# Interface changes in a minibinder against a Legionella phosphoribohydrolase

The target was cytokinin riboside 5'-monophosphate phosphoribohydrolase from Legionella.

Target sequence: MKTICVYLGANPGNNDSFKHAVIELAHEIVKLNLSLVYGGSSLGLMGLLATTVKARGGKAIGVITNYLIDKEKPLATLDKLYVVDSMQERKQLMQQLADFFVVVPGGLGTLEEAIDTCNAIKIGQINKKIGFINVDGFFDSLFQFINNCKACGFLAHEYFTPEINPSVKALLKSLM

Starting binder sequence: MSEEEKEIERLRKETQELAEEAEDKNMAQIFLEDLKAYGFSLEEIIAELKQARDAYREKLRQQ

In silico complex, binder last:
Amino acid sequence: MKTICVYLGANPGNNDSFKHAVIELAHEIVKLNLSLVYGGSSLGLMGLLATTVKARGGKAIGVITNYLIDKEKPLATLDKLYVVDSMQERKQLMQQLADFFVVVPGGLGTLEEAIDTCNAIKIGQINKKIGFINVDGFFDSLFQFINNCKACGFLAHEYFTPEINPSVKALLKSLM
Amino acid sequence: MSEEEKEIERLRKETQELAEEAEDKNMAQIFLEDLKAYGFSLEEIIAELKQARDAYREKLRQQ
């Protein structure tokens, strides 16, 4: 059984496209017999993802810091909850558990997790794929910035080729 | 209780029973509460609960 790590927001976002993408992603995770690894929160899109996966009989694994437990209230029904002492340990363990990574729209925490993983892949610390679910063009500005890095000589093209797609199904097919 | 609300409760209960038969921790009530909190329509909630039920039926068939 392969493991998908999902980075996504602790907030619901401001339109219906985000919640529908999360529901579709949860369906594909269970359909493809993947285990979910995520930040462990019951809040926002993280909560919706985990409850949908679990409601369909899937496997969900959370990784959370000890100091976020009271605020983010991890679901008691998770198959496993790893509690770590720092955000760095949280990211490292999520990266170790996963076979590949998917990024759903979110805030600065989601972006930080995604870019940390992209850099780990770029420098060869992780030999795994990452992809972005581009709901309503959410990541267009980020990918334009990445293209600027390449065009200005700060990022070689062959070292950084993350996947991006508005379709959940198409993105997962490209990563698997 | 509307017909849609009756269907939702039947599906939630059936999904919970199937999950218990599969020896799995059941999320049907929490899932329903999340769907409502995110403003999913009753029709959408029915569709989601049917898919959850069917997923557990398949899981039990493979045991």

All structures and effects on binding described here were computed by a prediction model, and none was measured in a laboratory.

## Helices 2 and 3 against the target's helices

In step 1, a binder carrying E44H and Y56T was predicted to bind far more weakly than the starting design. Both positions lay in helix 3, where E44 had formed a hydrogen bond with target H20, and Y56 had bonded to the backbone of target K54 while resting against target R56 and G57. The variant could not be placed reliably on the target, and the two effects could not be separated. The starting design remained the parent, the best design so far and the basis for the next step.

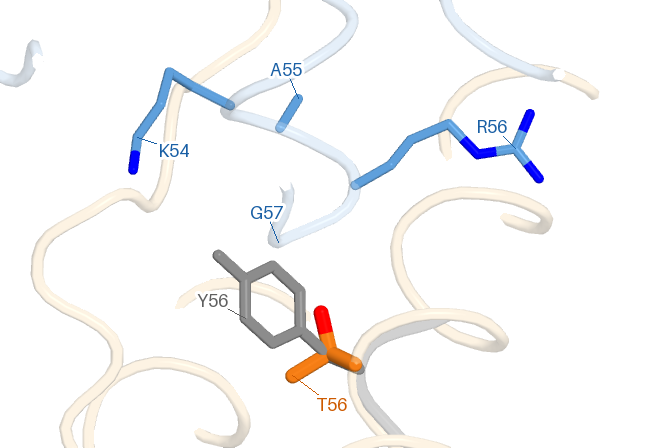
Y56T overlaid on the parent's pose near target K54, R56 and G57, with the old side chain gray, the new one orange and target residues blue. Each close-up shows one of several predicted models, with close polar atoms joined by dashes; the description keeps to bonds found in a majority of the models.

As a result of Y38M in step 2, predicted affinity rose greatly. In helix 2, the tyrosine had contacted target P12, K19, G44 and L48 and formed a hydrogen bond to the G44 backbone. Methionine gave up the G44 contacts but kept the rest, including a backbone hydrogen bond to target K19. New packing also appeared between binder F31 and target T51, binder F40 and target L48, and binder E48 and target I23. The slimmer, flexible side chain may have let its neighbours settle closer. Y38M was carried forward.

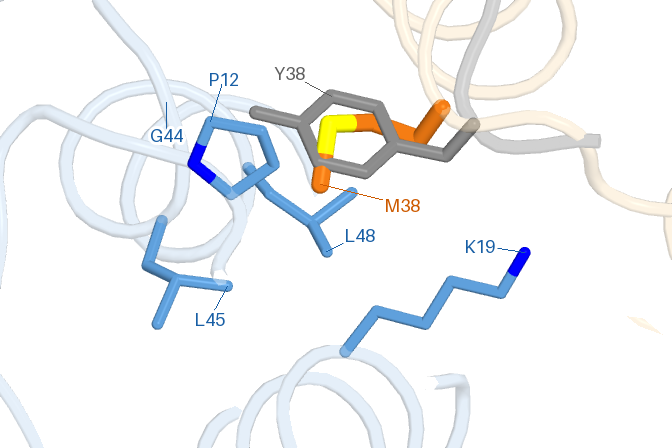
Y38M among target P12, K19, G44, L45 and L48.

Step 3 combined F31Q and E48Y. Relative to the parent, modelled affinity was sharply lowered. Binder F31 in helix 2 had lain against target T51, T52 and A55, while binder E48 in helix 3 had touched target I23 and hydrogen-bonded to target H27. No dependable binding arrangement emerged. Either a polar amide on a largely nonpolar patch or a bulky ring at position 48 could have been responsible, and the parent was kept.

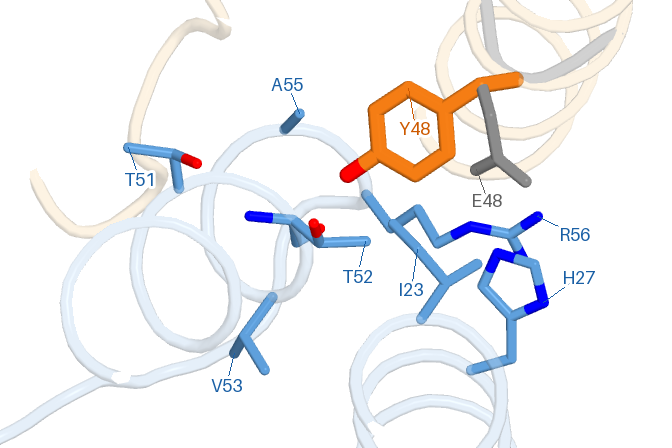
E48Y superimposed on the parent's pose, near target I23, H27, T52 and R56.

The change in step 4, A52Q, was predicted to be strongly affinity-reducing. Binder A52 in helix 3 had packed against target A55, a pairing of small side chains that lets helices approach closely. Glutamine plausibly needed more room than was available, although its contacts were too uncertain to confirm this. Alanine was retained.

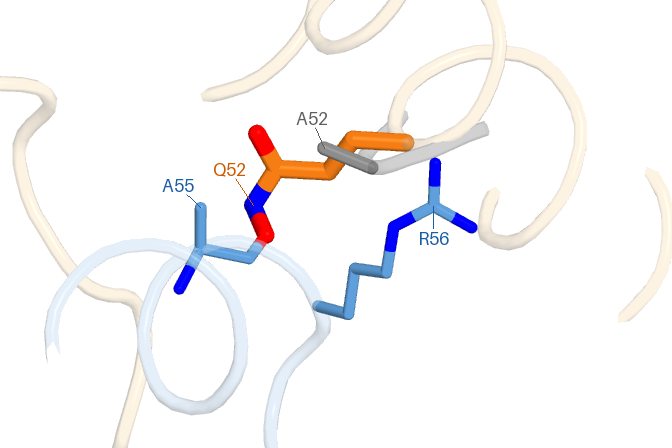
A52Q beside target A55 and R56.

With E48V and A55E in step 5, computed binding came out much weaker than for the parent. Valine could not reproduce the hydrogen bond from binder E48 to target H27, and glutamate replaced a small helix 3 residue that had rested on target R56. An acid beside an arginine might seem attractive, but the model found no convincing complex in which such a pair could be assessed. Neither change was kept.

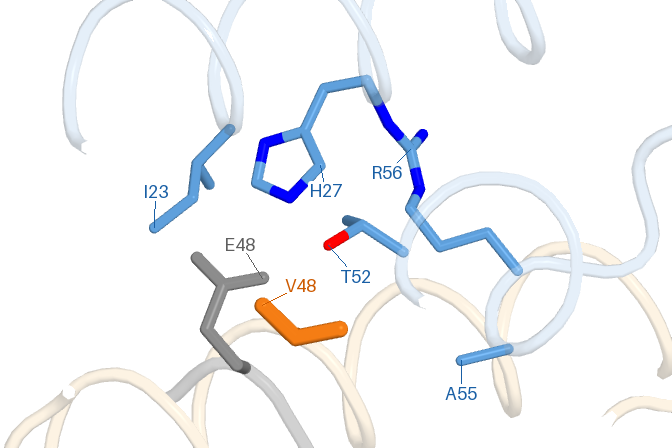
E48V with target I23, H27, T52, A55 and R56.

In step 6, a binder bearing M27D and E48W was expected to lose much of its affinity. Binder M27 in helix 2 had lain across target T51, K54 and T77, a role poorly suited to a short, charged aspartate. Tryptophan put a large ring where binder E48 had met target I23 and H27. The variant's position on the target was unresolved, so either change could have contributed. The parent stood.

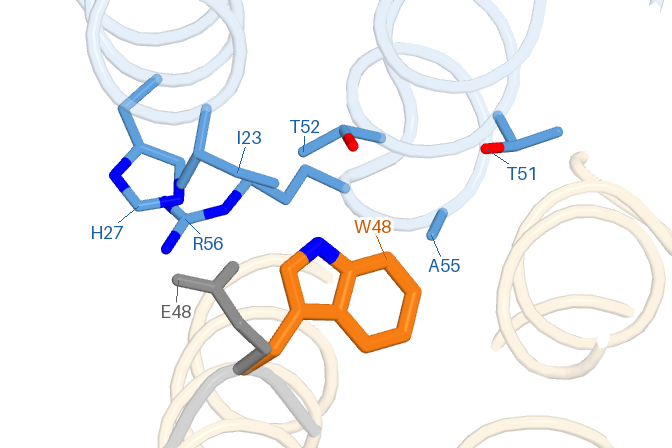
E48W laid onto the parent's pose, near target I23, H27, T52 and R56.

## The start of helix 2 and the end of helix 3

As a result of D24G and F31L in step 7, a large amount of predicted affinity was lost. Binder D24 had only grazed target G57, and glycine made no lasting contact. Leucine at position 31 still reached target T51 and A55 but no longer T52. Binder K25 also rearranged: it traded a hydrogen bond to the backbone of target A76 for one to that of T77 and gained a salt bridge with target D79, but came near the like charge of target K54. Reduced packing, repulsion or a helix loosened by glycine might each have mattered. Both changes were dropped.

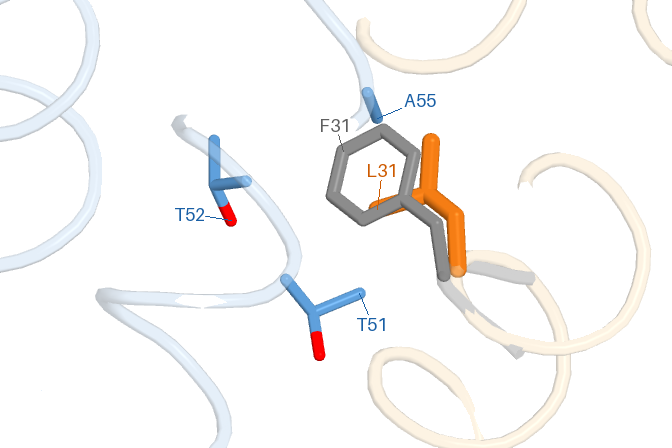
F31L facing target T51, T52 and A55.

Step 8 combined N26L and Y56Q. Relative to the parent, predicted affinity was raised. Binder N26 in helix 2 had merely brushed target T77, whereas leucine packed against target K54 and A55. At position 56, glutamine gave up the tyrosine's hydrogen bond and packing, keeping only faint contact with target K54, A55 and G57. Binder K25 lost its bond to the backbone of target A76. The leucine's nonpolar contact offered a plausible explanation, but neither change was tested alone. Both entered the parent.

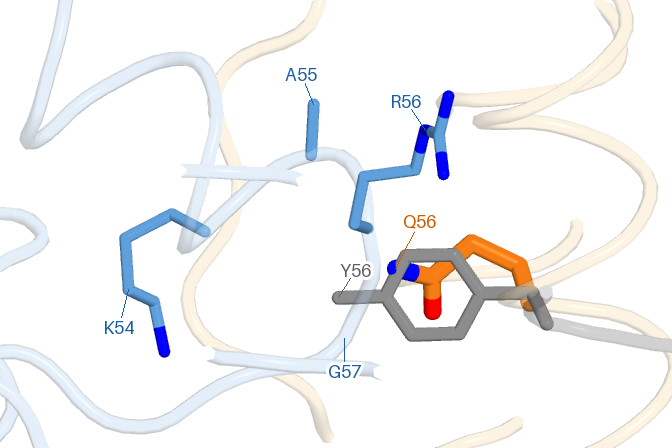
Y56Q near target K54, A55, R56 and G57.

## The middle of helix 3

The pair in step 9, K36R and E48Q, was modelled as strongly affinity-reducing. Position 36 in helix 2 had no persistent target contact as either lysine or arginine. Binder Q48 stayed against target I23 but lacked the glutamate's hydrogen bond to target H27, making it the likelier cause. The parent was unchanged.

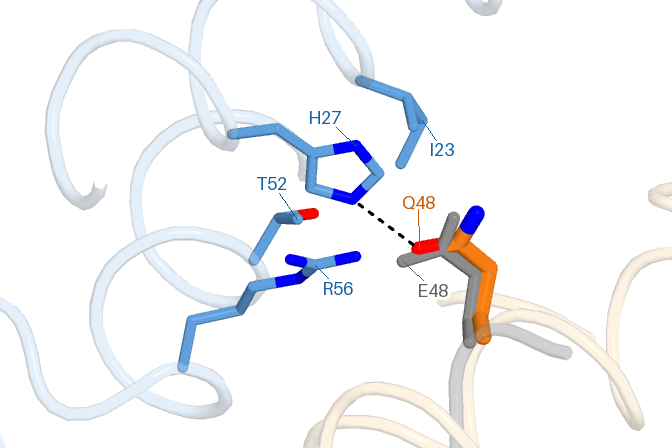
E48Q among target I23, H27, T52 and R56.

With E48Q alone in step 10, predicted binding came out far weaker than for the parent. The glutamine kept the contact with target I23 and hydrogen-bonded to target R56 instead of H27. K36R was therefore not needed for a large loss. In this parent, the new bond apparently did not make up for losing the H27 bond or the negative charge near target R56. E48 stayed in place.

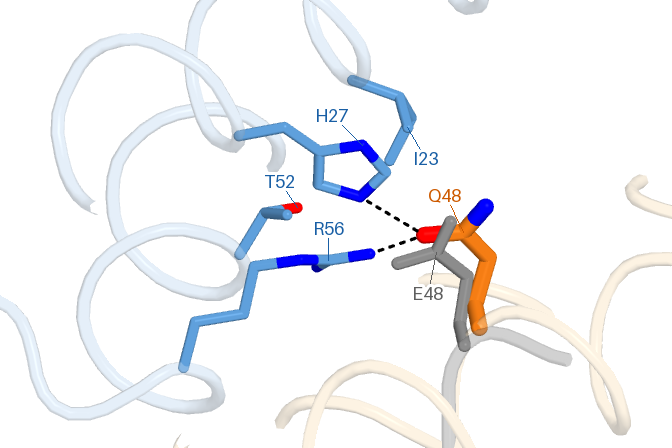
E48Q as a single change, with target I23, H27, T52 and R56.

In step 11, a binder carrying E23N and E48Q was predicted to fall well below the parent in affinity, by a large margin. Binder E23 in helix 2 had not engaged the target in any steady way, and the variant gave no trustworthy pose from which to read new contacts. E23N evidently did not offset the cost of E48Q, and the pair was discarded.

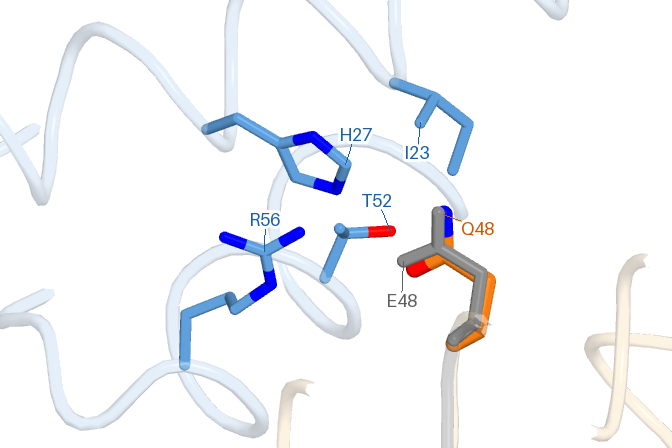
E48Q overlaid on the parent's pose beside target I23, H27, T52 and R56.

## The central patch and the loop between helices 2 and 3

As a result of F31I in step 12, computed affinity dropped steeply. The binder's phenylalanine had covered target T51, T52 and A55, and with isoleucine the binder no longer docked in a well-defined way. This single change suggested that hydrophobicity was not enough. A broad, flat ring probably spanned the small target side chains better than a branched one, in keeping with the leucine's lost contact in step 7. F31 was retained.

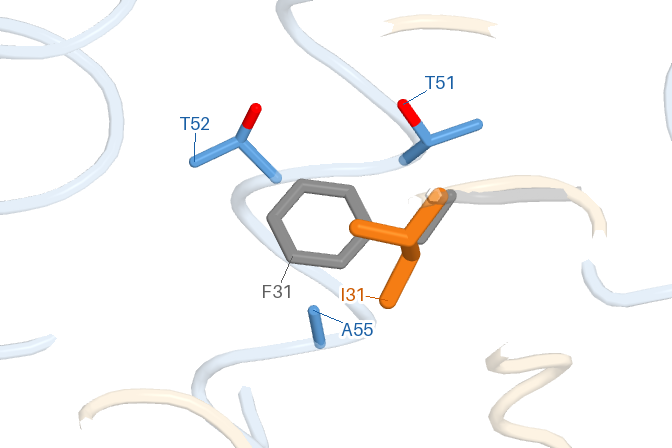
F31I superimposed on the parent's pose against target T51, T52 and A55.

Step 13 introduced G39Y. Relative to the parent, expected affinity was greatly lowered. Binder G39, in the loop after helix 2, had made a backbone hydrogen bond to target K19, and the variant's contacts could not be established. Glycine adopts backbone angles that are costly for other residues, so tyrosine may have distorted the turn. The change was not adopted.

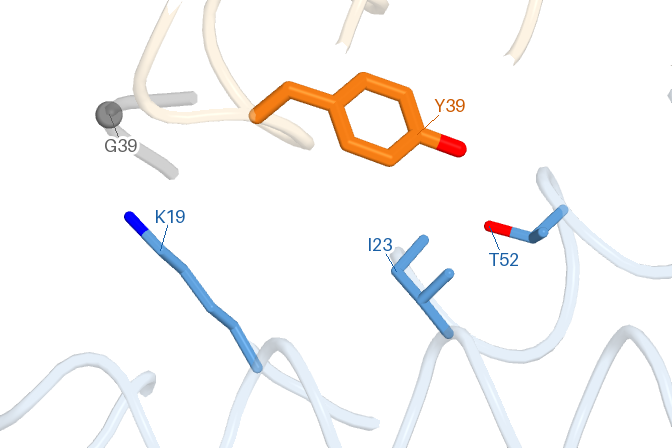
G39Y laid onto the parent's pose, with target K19, I23 and T52.

The pair in step 14, F31T and E48Q, was predicted to be severely affinity-reducing. Threonine removed the binder's ring from target T51, T52 and A55, while glutamine replaced the acid that had bonded to target H27. The modelled complex was unreliable, and since E48Q alone had already been costly, the threonine's share could not be judged. The parent was kept.

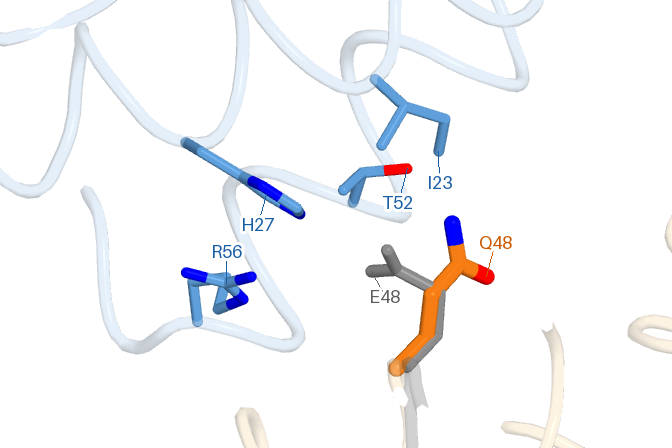
E48Q shown on the parent's pose near target I23, H27, T52 and R56.

With I30V and E48F in step 15, modelled binding came out far weaker than for the parent. Binder I30 in helix 2 had made only glancing contact with target T51 and L75. Phenylalanine at position 48 might have suited target I23, but it added bulk and could not replace the hydrogen bond to target H27. With no clear placement of the variant, this remained conjecture. Neither change was carried forward.

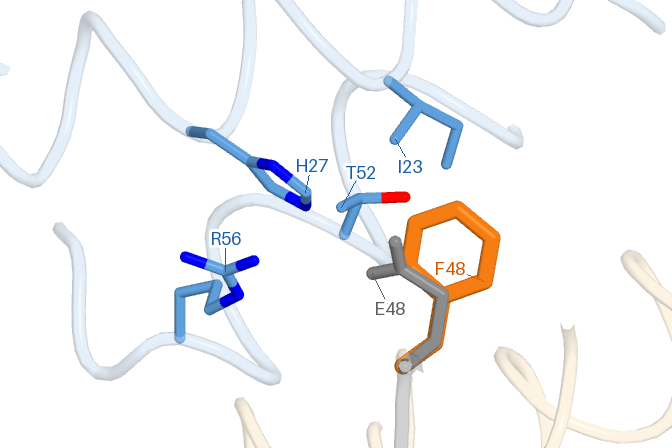
E48F overlaid on the parent's pose among target I23, H27, T52 and R56.

In step 16, a binder bearing G39Q was expected to bind much less tightly. The parent's backbone bond from this loop position to target K19 could not be traced in the poorly defined complex. A flexible polar residue had now fared badly, as had an aromatic one, which pointed to a need for glycine itself. G39 remained.

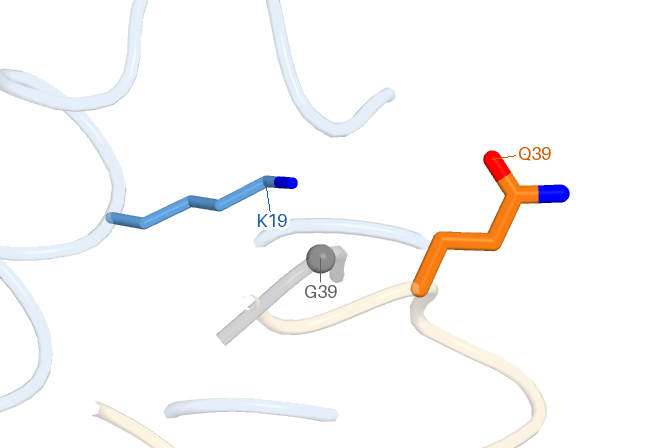
G39Q next to target K19.

## Contacts around target K54 to G57

As a result of M27I and E48Q in step 17, predicted affinity was gained. In this parent, binder M27 had contacted only target T77, whereas isoleucine also packed against target K54 and A55. Binder Q48 again touched target I23 and bonded to target R56 in place of H27. Because E48Q alone had done badly on the same parent in step 10, the difference could be assigned to M27I, probably through its wider nonpolar contact. Whether isoleucine would have done better still alongside E48 was not tested. Both changes entered the parent.

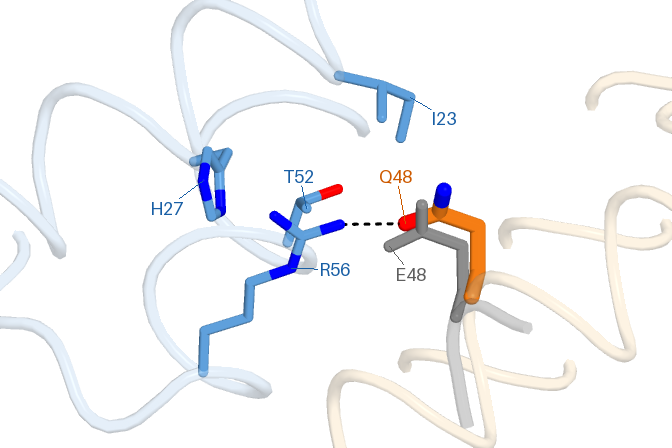
E48Q surrounded by target I23, H27, T52 and R56.

Step 18 combined K13E and Q56Y. Relative to the parent, computed affinity was lowered. Position 13 in helix 1 had no consistent target contact before or after. The restored tyrosine packed against target G57, where glutamine had made no stable contact, but binder Q51 lost its packing on target R56. That exchange may have been unfavourable, although an indirect effect of the charge reversal could not be excluded. Both changes were dropped.

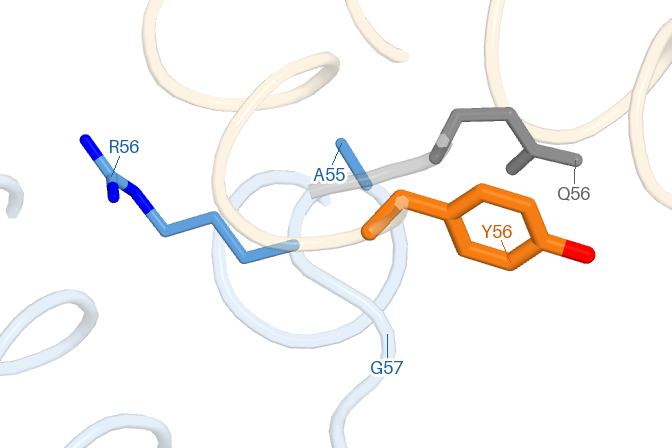
Q56Y beside target A55, R56 and G57.

## The loop beside target K19

The change in step 19, G39Y, was predicted to be strongly affinity-reducing on the updated parent. Binder G39 had still held its backbone bond to target K19, and the tyrosine variant again had no credible docked position. Improved packing elsewhere had apparently not made the turn more tolerant, and glycine was kept.

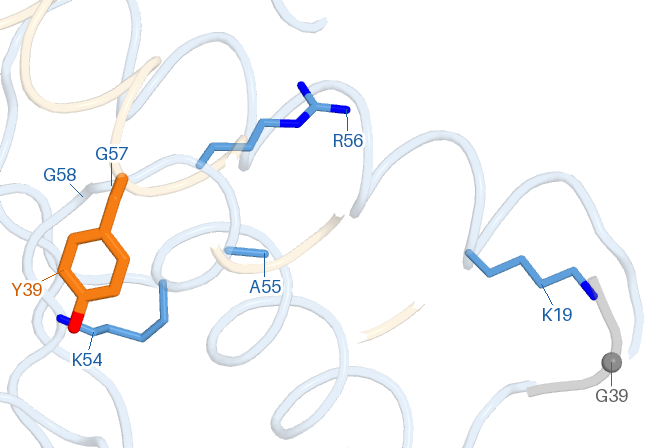
G39Y superimposed on the parent's pose, with target K19 and K54 to G58.

## The complete interface

The best design was that of step 17. It carried N26L, M27I, Y38M, E48Q and Y56Q, had a confidently modelled interface, and was predicted to bind far better than the starting design.

Final binder sequence: MSEEEKEIERLRKETQELAEEAEDKLIAQIFLEDLKAMGFSLEEIIAQLKQARDAQREKLRQQ

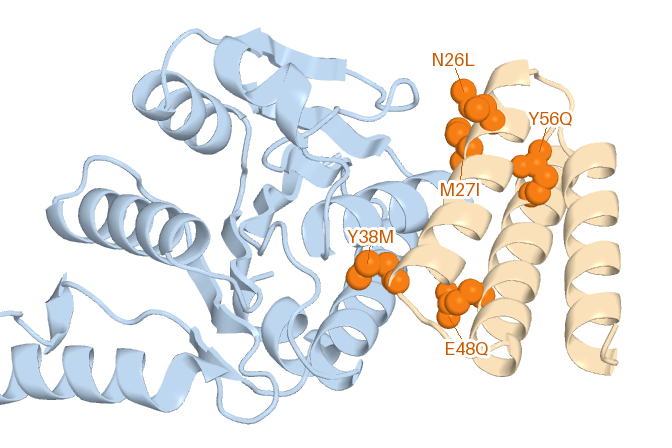
The whole final complex, with the target pale blue, the binder pale orange and side chains that differ from the start as orange spheres.

The predictions favoured a nonpolar face of closely fitting side chains. Binder position 38 did better with flexible methionine than with tyrosine against target P12 and L48, and position 31 did best with phenylalanine over target T51, T52 and A55. Isoleucine suited position 27, against target K54, A55 and T77. Binder F40, never varied, covered target K19, H20, I23 and L48. Binder L26 and Q56 were favoured as a pair, with their separate contributions unresolved.

Small residues were preferred at the turn and where helix 3 met the target: glycine at binder position 39, alanine at 52 and, less certainly, alanine at 55. Polar side chains supplied hydrogen bonds, from binder D34 to target T51, binder E44 to target H20, and binder Q48 and Q51 to target R56. Position 48 was best served by glutamate, or by glutamine when I27 accompanied it.

The predictions argued against replacing binder G39, enlarging A52 or removing the ring of F31. Aromatic residues and valine at binder position 48 also appeared only in designs with much weaker predicted binding, though always together with a second change.